Designing a minibinder against a bacterial SH3 domain-containing protein

A binder for this site has to fit against hydrophobic and aromatic side chains, spread over loops and strands, with acidic residues close by. Burying nonpolar surface is generally favorable, but any polar group buried along with it needs a partner to replace the water it loses. The target is an SH3 domain-containing protein from Pseudomonadota, possibly just one domain of it, and the binder has 86 residues. All structures and binding effects described here are computed predictions, not measurements.

Target sequence: MHYIFPDGTFVIATKSYQRFYDDPIVLKAGEAALPIGGKETDIEGWLWCRGDDGREGWVPESWLRQDGSRRIAIRDYNAIELSVASGDRLALIFSEGGYLFCRSREGETGWLPDGIMRLDAGN

Starting binder sequence: EEHLLGFDPTADEMEAMAEFFLEGDTSNLSDEVFERVLSAPDDVLTILIFNALHFAKDKYGLTDEEIKELTPKILEAVKAIAAARQ

In the starting model, the binder's N-terminal loop meets target Y3, F5, L100, D114, R118 and L119, while its third helix lies along target Y3 to P6 and reaches L119. Mutations always refer to the binder, and each design is built from and compared with the running best.

The first design, L4->F + I47->L, is predicted to weaken binding. Binder L4 had nestled among target F5, L100, R118 and L119, with binder I47 against target F5 and L119, and the variant cannot be placed reliably. Both replacements are hydrophobic, so shape may be the problem, though either could be responsible.

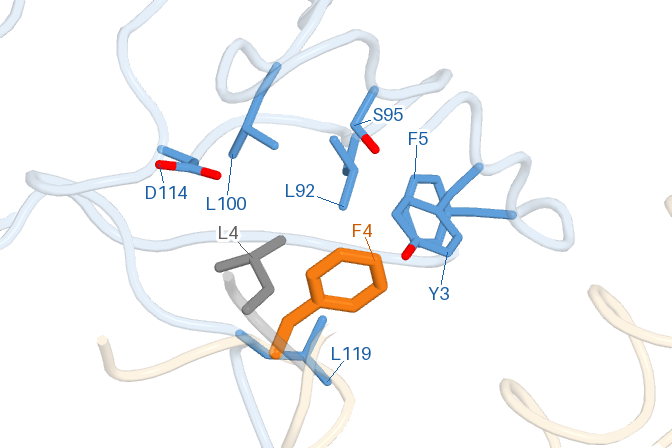
L4->F near target F5, L100 and L119, with the old side chain in gray, the new one in orange and target residues in blue. Only one of the repeated predictions is pictured each time, with dashes for its possible hydrogen bonds; the description keeps to bonds found in a majority of the models.

E2->S is predicted to strengthen binding, and it becomes the running best. Either side chain at this loop position only grazes target D114, but binder H3 now rests against target D114 and G115. Removing a negative charge near an aspartate plausibly lets the loop settle closer.

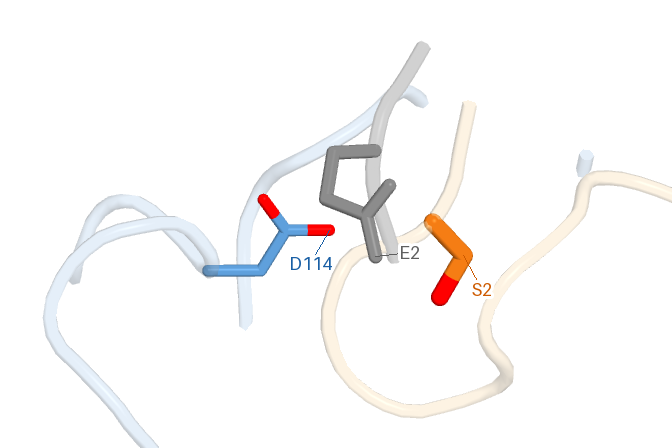
E2->S beside target D114.

L4->K + D8->E is predicted to be highly damaging. The lysine leaves the leucine's contacts with target L100, R118 and L119 and forms a salt bridge with target D114. Binder E8 still touches target Y3, but loses the aspartate's hydrogen bond to it and brings a like charge near target D114. The salt bridge and new contacts from binder P9 and F55 apparently cannot repay these costs.

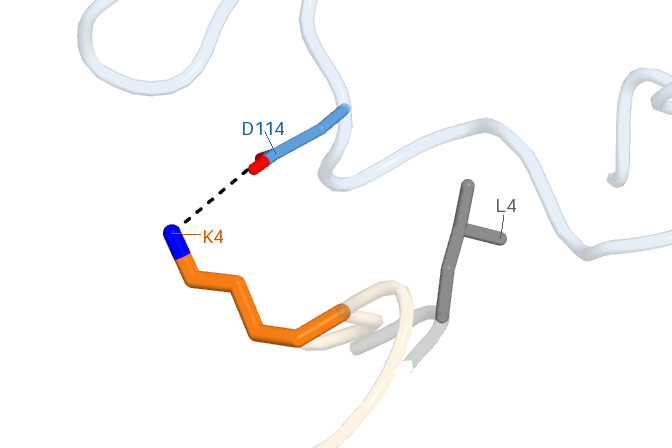
L4->K and target D114, with the old binder laid onto the new pose.

With R36->K + F50->Y, the predicted effect is neutral. Position 36, in the second helix, stays away from the target, and the tyrosine covers target I4, F5 and P6 as the phenylalanine did. There seems to be room for a hydroxyl but no reward for it.

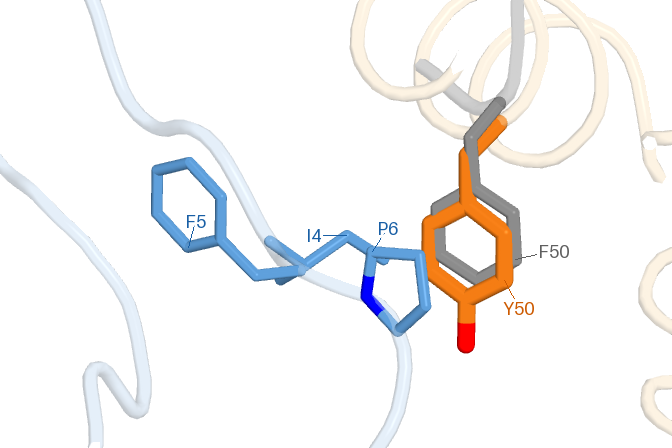
F50->Y with target I4, F5 and P6.

F55->Y is predicted to be tolerated, with no real gain. Neither ring makes lasting contact with the target from this spot on the third helix, which may be why the hydroxyl matters little.

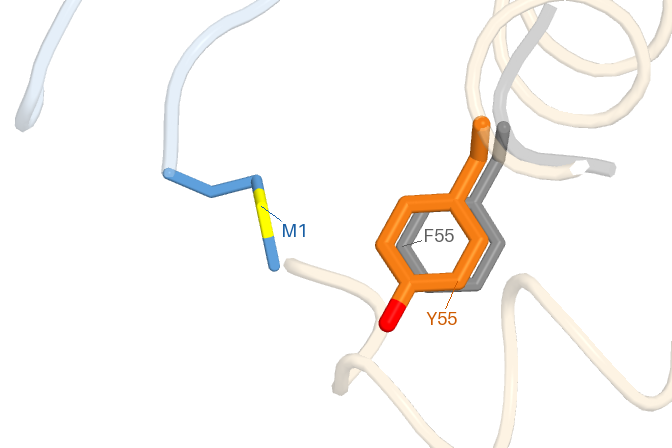
F55->Y near target M1.

L5->D + N51->E is predicted to weaken binding sharply. Binder L5 had leaned on target Y3, while binder N51 touched target Y3 and I4 and hydrogen-bonded to the I4 backbone. No dependable arrangement emerges for the variant. Both mutations put carboxylates where they would probably be partly buried, and glutamate cannot donate a hydrogen bond as an amide can.

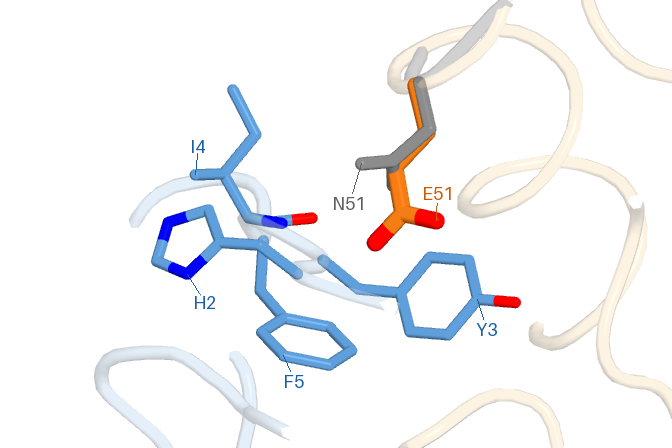
N51->E near target H2, Y3, I4 and F5, with the variant laid onto the earlier design's pose.

The combination L5->E + P9->A + F50->L + F55->I is predicted to be strongly deleterious. It alters binder L5 and P9, which both lay against target Y3, and binder F50, which covered target I4 to P6. The new complex is too uncertain to read. A charge beside the tyrosine ring is one suspect, but the mutations cannot be separated.

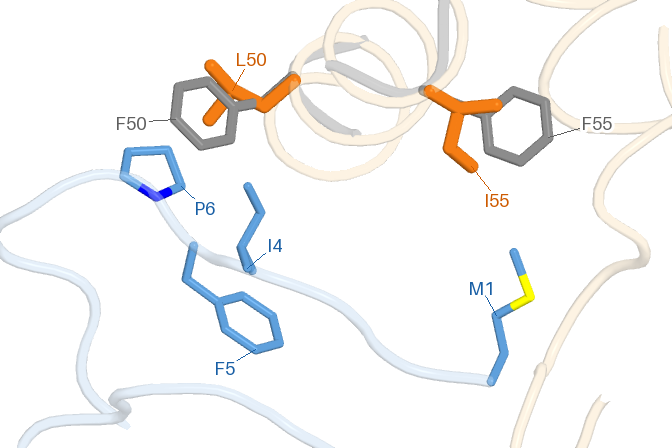
F50->L + F55->I near target M1, I4, F5 and P6, with the variant laid onto the earlier design's pose.

V44->A is predicted to weaken binding. The valine, in the third helix, only brushes target L119, and alanine loses that touch while binder L4 gains contact with target F5. These small shifts do not readily explain the result, though the valine may help support its neighbors.

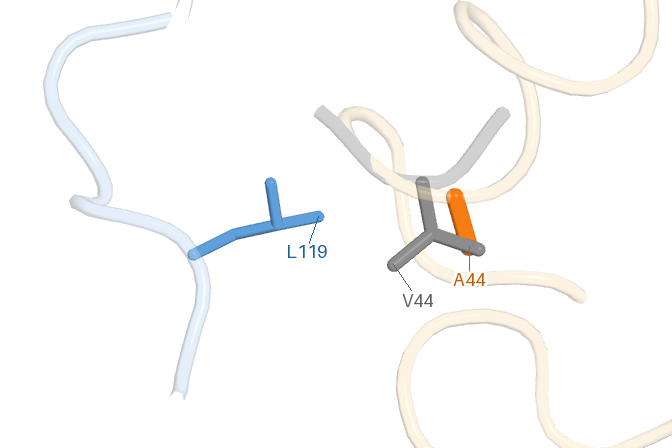
V44->A beside target L119.

For L5->I + N51->H, the prediction is much weaker binding. The old contacts with target Y3 and I4 give way to an unresolved placement. Isoleucine branches closer to the backbone than leucine, and histidine may be unable to reproduce the asparagine's hydrogen bond to the target backbone, so either could contribute.

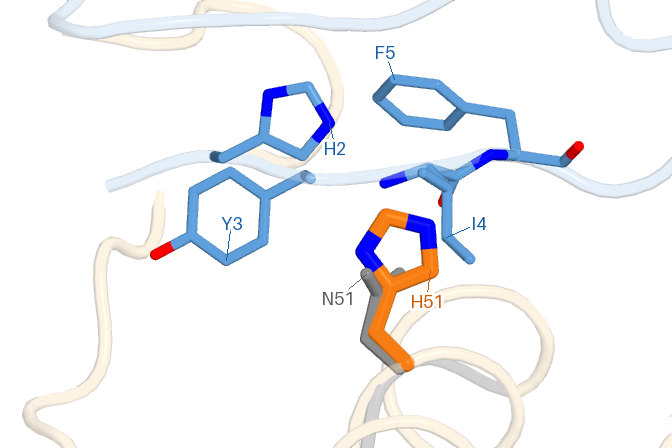
N51->H near target H2, Y3, I4 and F5, with the variant laid onto the earlier design's pose.

F55->L is predicted to be neutral. Like the ring it replaces, the leucine has no persistent partner on the target. Binder P9 slips off target Y3 and binder N51 loses side-chain packing with target I4, at no evident cost.

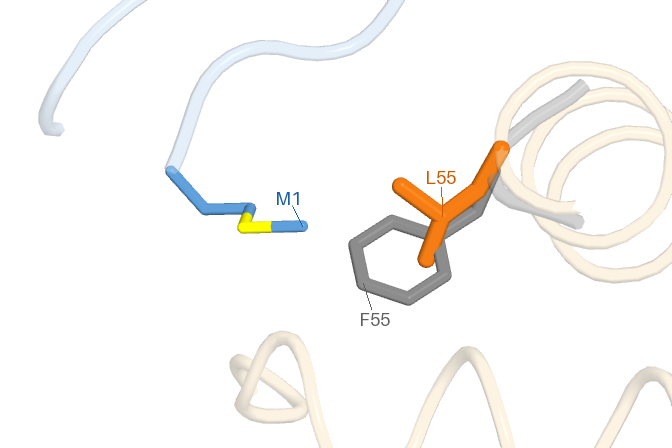
F55->L near target M1.

Together, L5->F + V44->T + F50->I + H54->F are predicted to be severely damaging. The original residues sat against target Y3, near L119, across I4 to P6 and against I4, respectively, and the variant finds no convincing fit. Reshaping so much of the interface leaves the cause open.

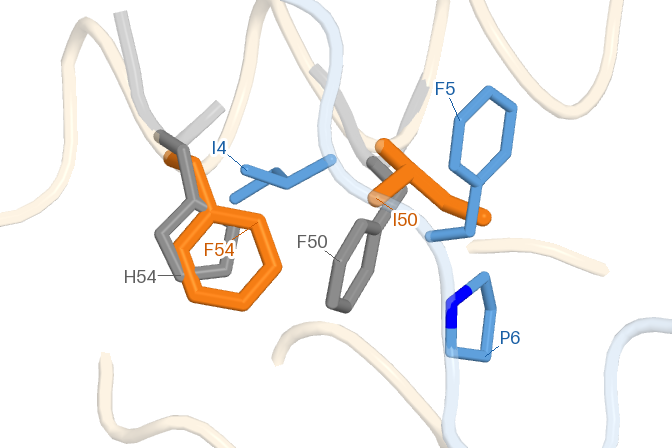
F50->I + H54->F with target I4, F5 and P6.

F50->R on its own is predicted to weaken binding greatly. The phenylalanine had covered target I4, F5 and P6, and with arginine the complex is no longer well defined. This nonpolar patch probably cannot accommodate a charged group, even with target D7 nearby.

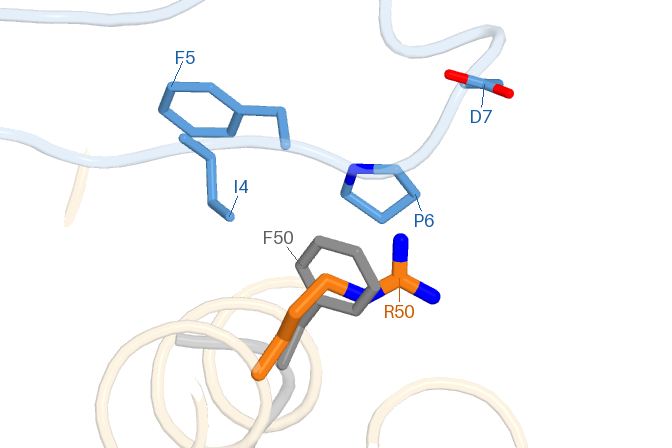
F50->R near target I4, F5, P6 and D7.

L5->F + D43->E is predicted to leave binding about the same. Phenylalanine keeps the contact with target Y3, and the longer glutamate, on the third helix, reaches target A121 as well as L119. Binder L4 gains target F5 while binder P9 loses target Y3. Position 5 can evidently take an aromatic ring, at least in this pairing.

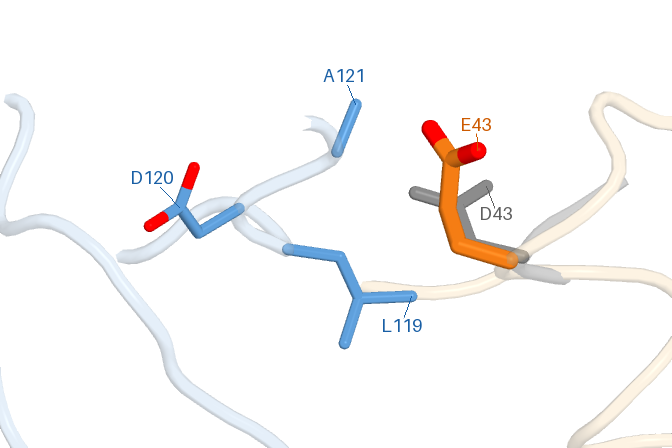
D43->E with target L119, D120 and A121.

A large drop in binding is predicted for L4->I + N51->A. Alanine cannot make the side-chain hydrogen bond to the backbone of target I4, and isoleucine changes the shape presented to target L100, R118 and L119. The model gives no trustworthy placement, so the blame cannot be divided.

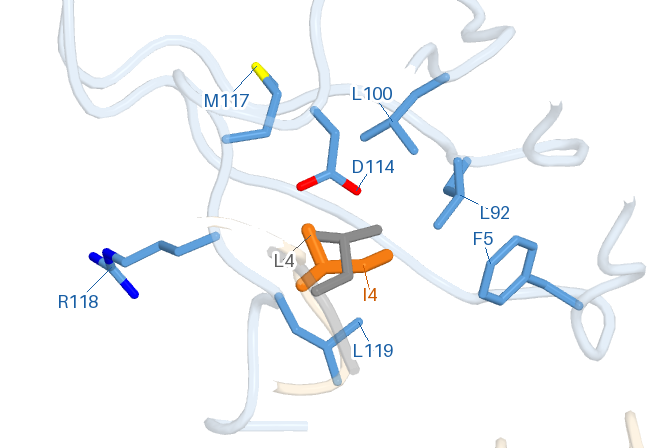
L4->I among target F5, L100, M117, R118 and L119.

A11->K + F50->L is predicted to be beneficial and becomes the new running best. Lysine reaches from the first helix to skim target M1, where alanine had no lasting contact. Leucine retains target I4, F5 and P6, and binder L4 gains target F5. Neither mutation can claim the credit alone, but position 50 need not be aromatic, and F50->L is unlikely to be the sole cause of the earlier loss that included it.

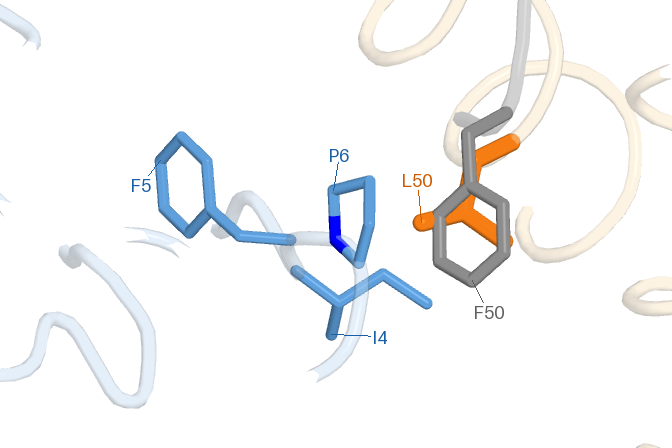
F50->L with target I4, F5 and P6.

H3->R is predicted to be tolerated without improving binding. Arginine stays against target D114 and G115, but the histidine's backbone-mediated hydrogen bond with D114 disappears and no salt bridge replaces it. Placing opposite charges close together does not guarantee that they pair.

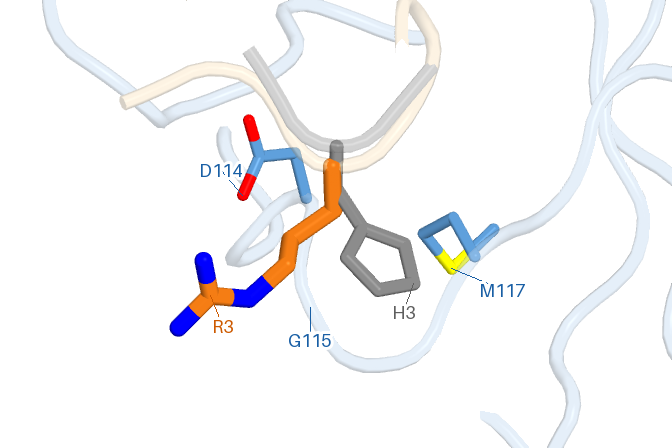
H3->R near target D114, G115 and M117.

H3->R + N51->W is predicted to be strongly deleterious. Because H3->R alone was neutral, this points to the tryptophan. The variant has no credible bound geometry, and the bulky ring probably both crowds target Y3 and I4 and gives up the asparagine's hydrogen bond to the target backbone.

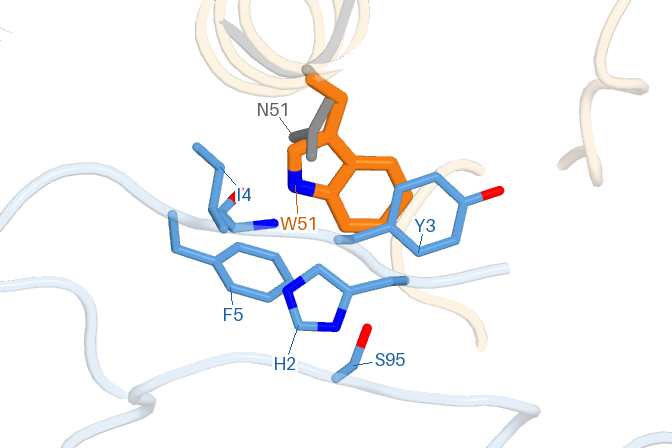
N51->W near target H2, Y3, I4 and F5, with the variant laid onto the earlier design's pose.

S2->P makes little predicted difference. Serine lightly touches target Y3 and D114, whereas proline lightly touches target D114 and G115. Binder L4 gains a backbone hydrogen bond with target D114 as binder H3 loses target G115, which looks like an even trade.

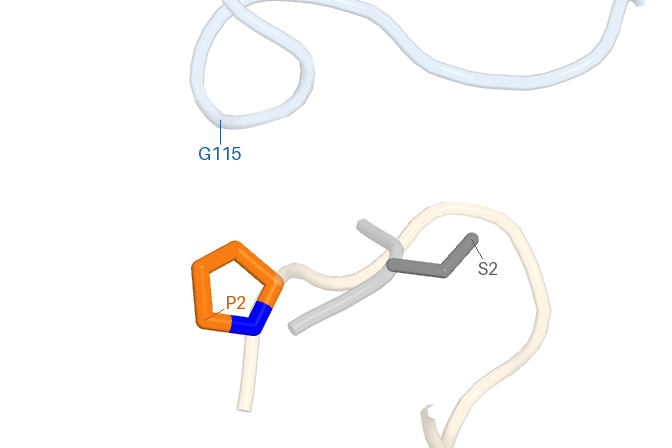
S2->P near target G115, with the old binder laid onto the new pose.

P9->F + M14->F + R36->K + V44->I is predicted to be advantageous and is carried forward. Binder F14, on the first helix, now lies against target Y3, where methionine only brushed target M1. Binder F9 has just glancing contact with target M1 and Y3, looser than the proline's with Y3. Binder I44 newly grazes target L119, and K36 remains out of contact. Meanwhile binder D8 loses its hydrogen bond to target Y3, and binder I47 loses target L119. Aromatic packing around the tyrosine may outweigh these losses, but no mutation is isolated.

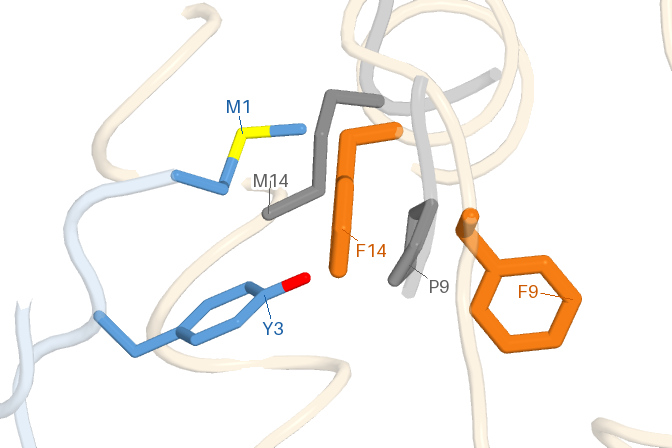
M14->F + P9->F with target M1 and Y3.

That design is the best overall, with a confidently modelled interface and much stronger predicted binding than the start. It carries E2->S + P9->F + A11->K + M14->F + R36->K + V44->I + F50->L.

Final binder sequence: ESHLLGFDFTKDEFEAMAEFFLEGDTSNLSDEVFEKVLSAPDDILTILILNALHFAKDKYGLTDEEIKELTPKILEAVKAIAAARQ

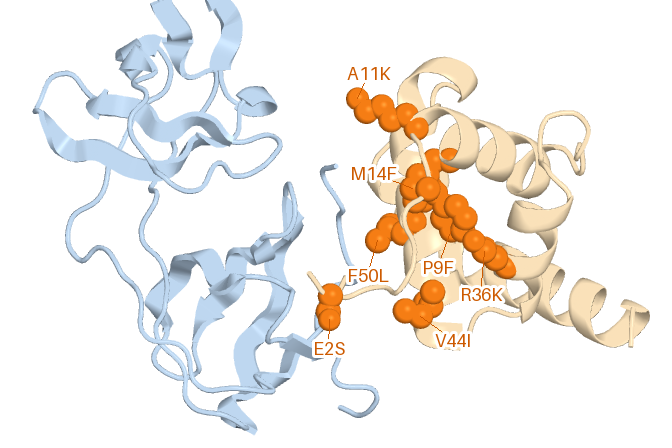
The final complex, with the target in pale blue, the binder in pale orange and side chains that differ from the start as orange spheres.

For this target, the predictions favor a largely hydrophobic interface with a well-placed hydrogen bond to the target backbone. Binder L4 sits among target F5, V11, L100, M117, R118 and L119, and binder N51 bonds to the backbone of target I4. Every design that replaced either did worse, although always with other mutations present, so leucine and asparagine are the choices to keep. Target Y3 suits nonpolar and aromatic neighbors, here binder L5, F7 and F14. Target I4, F5 and P6 accept leucine, phenylalanine or tyrosine at binder position 50, flanked by binder I47 and H54. At the rim, binder K11 and F55 meet target M1 and binder K68 forms a salt bridge with target D7, though position 55 appears permissive.

The predictions argue against arginine at binder position 50, a bulky ring at 51, alanine at 44 and glutamate at 2, near target D114. Less certainly, since these were tried only in combinations, they also disfavor charged side chains at binder positions 4, 5 and 51.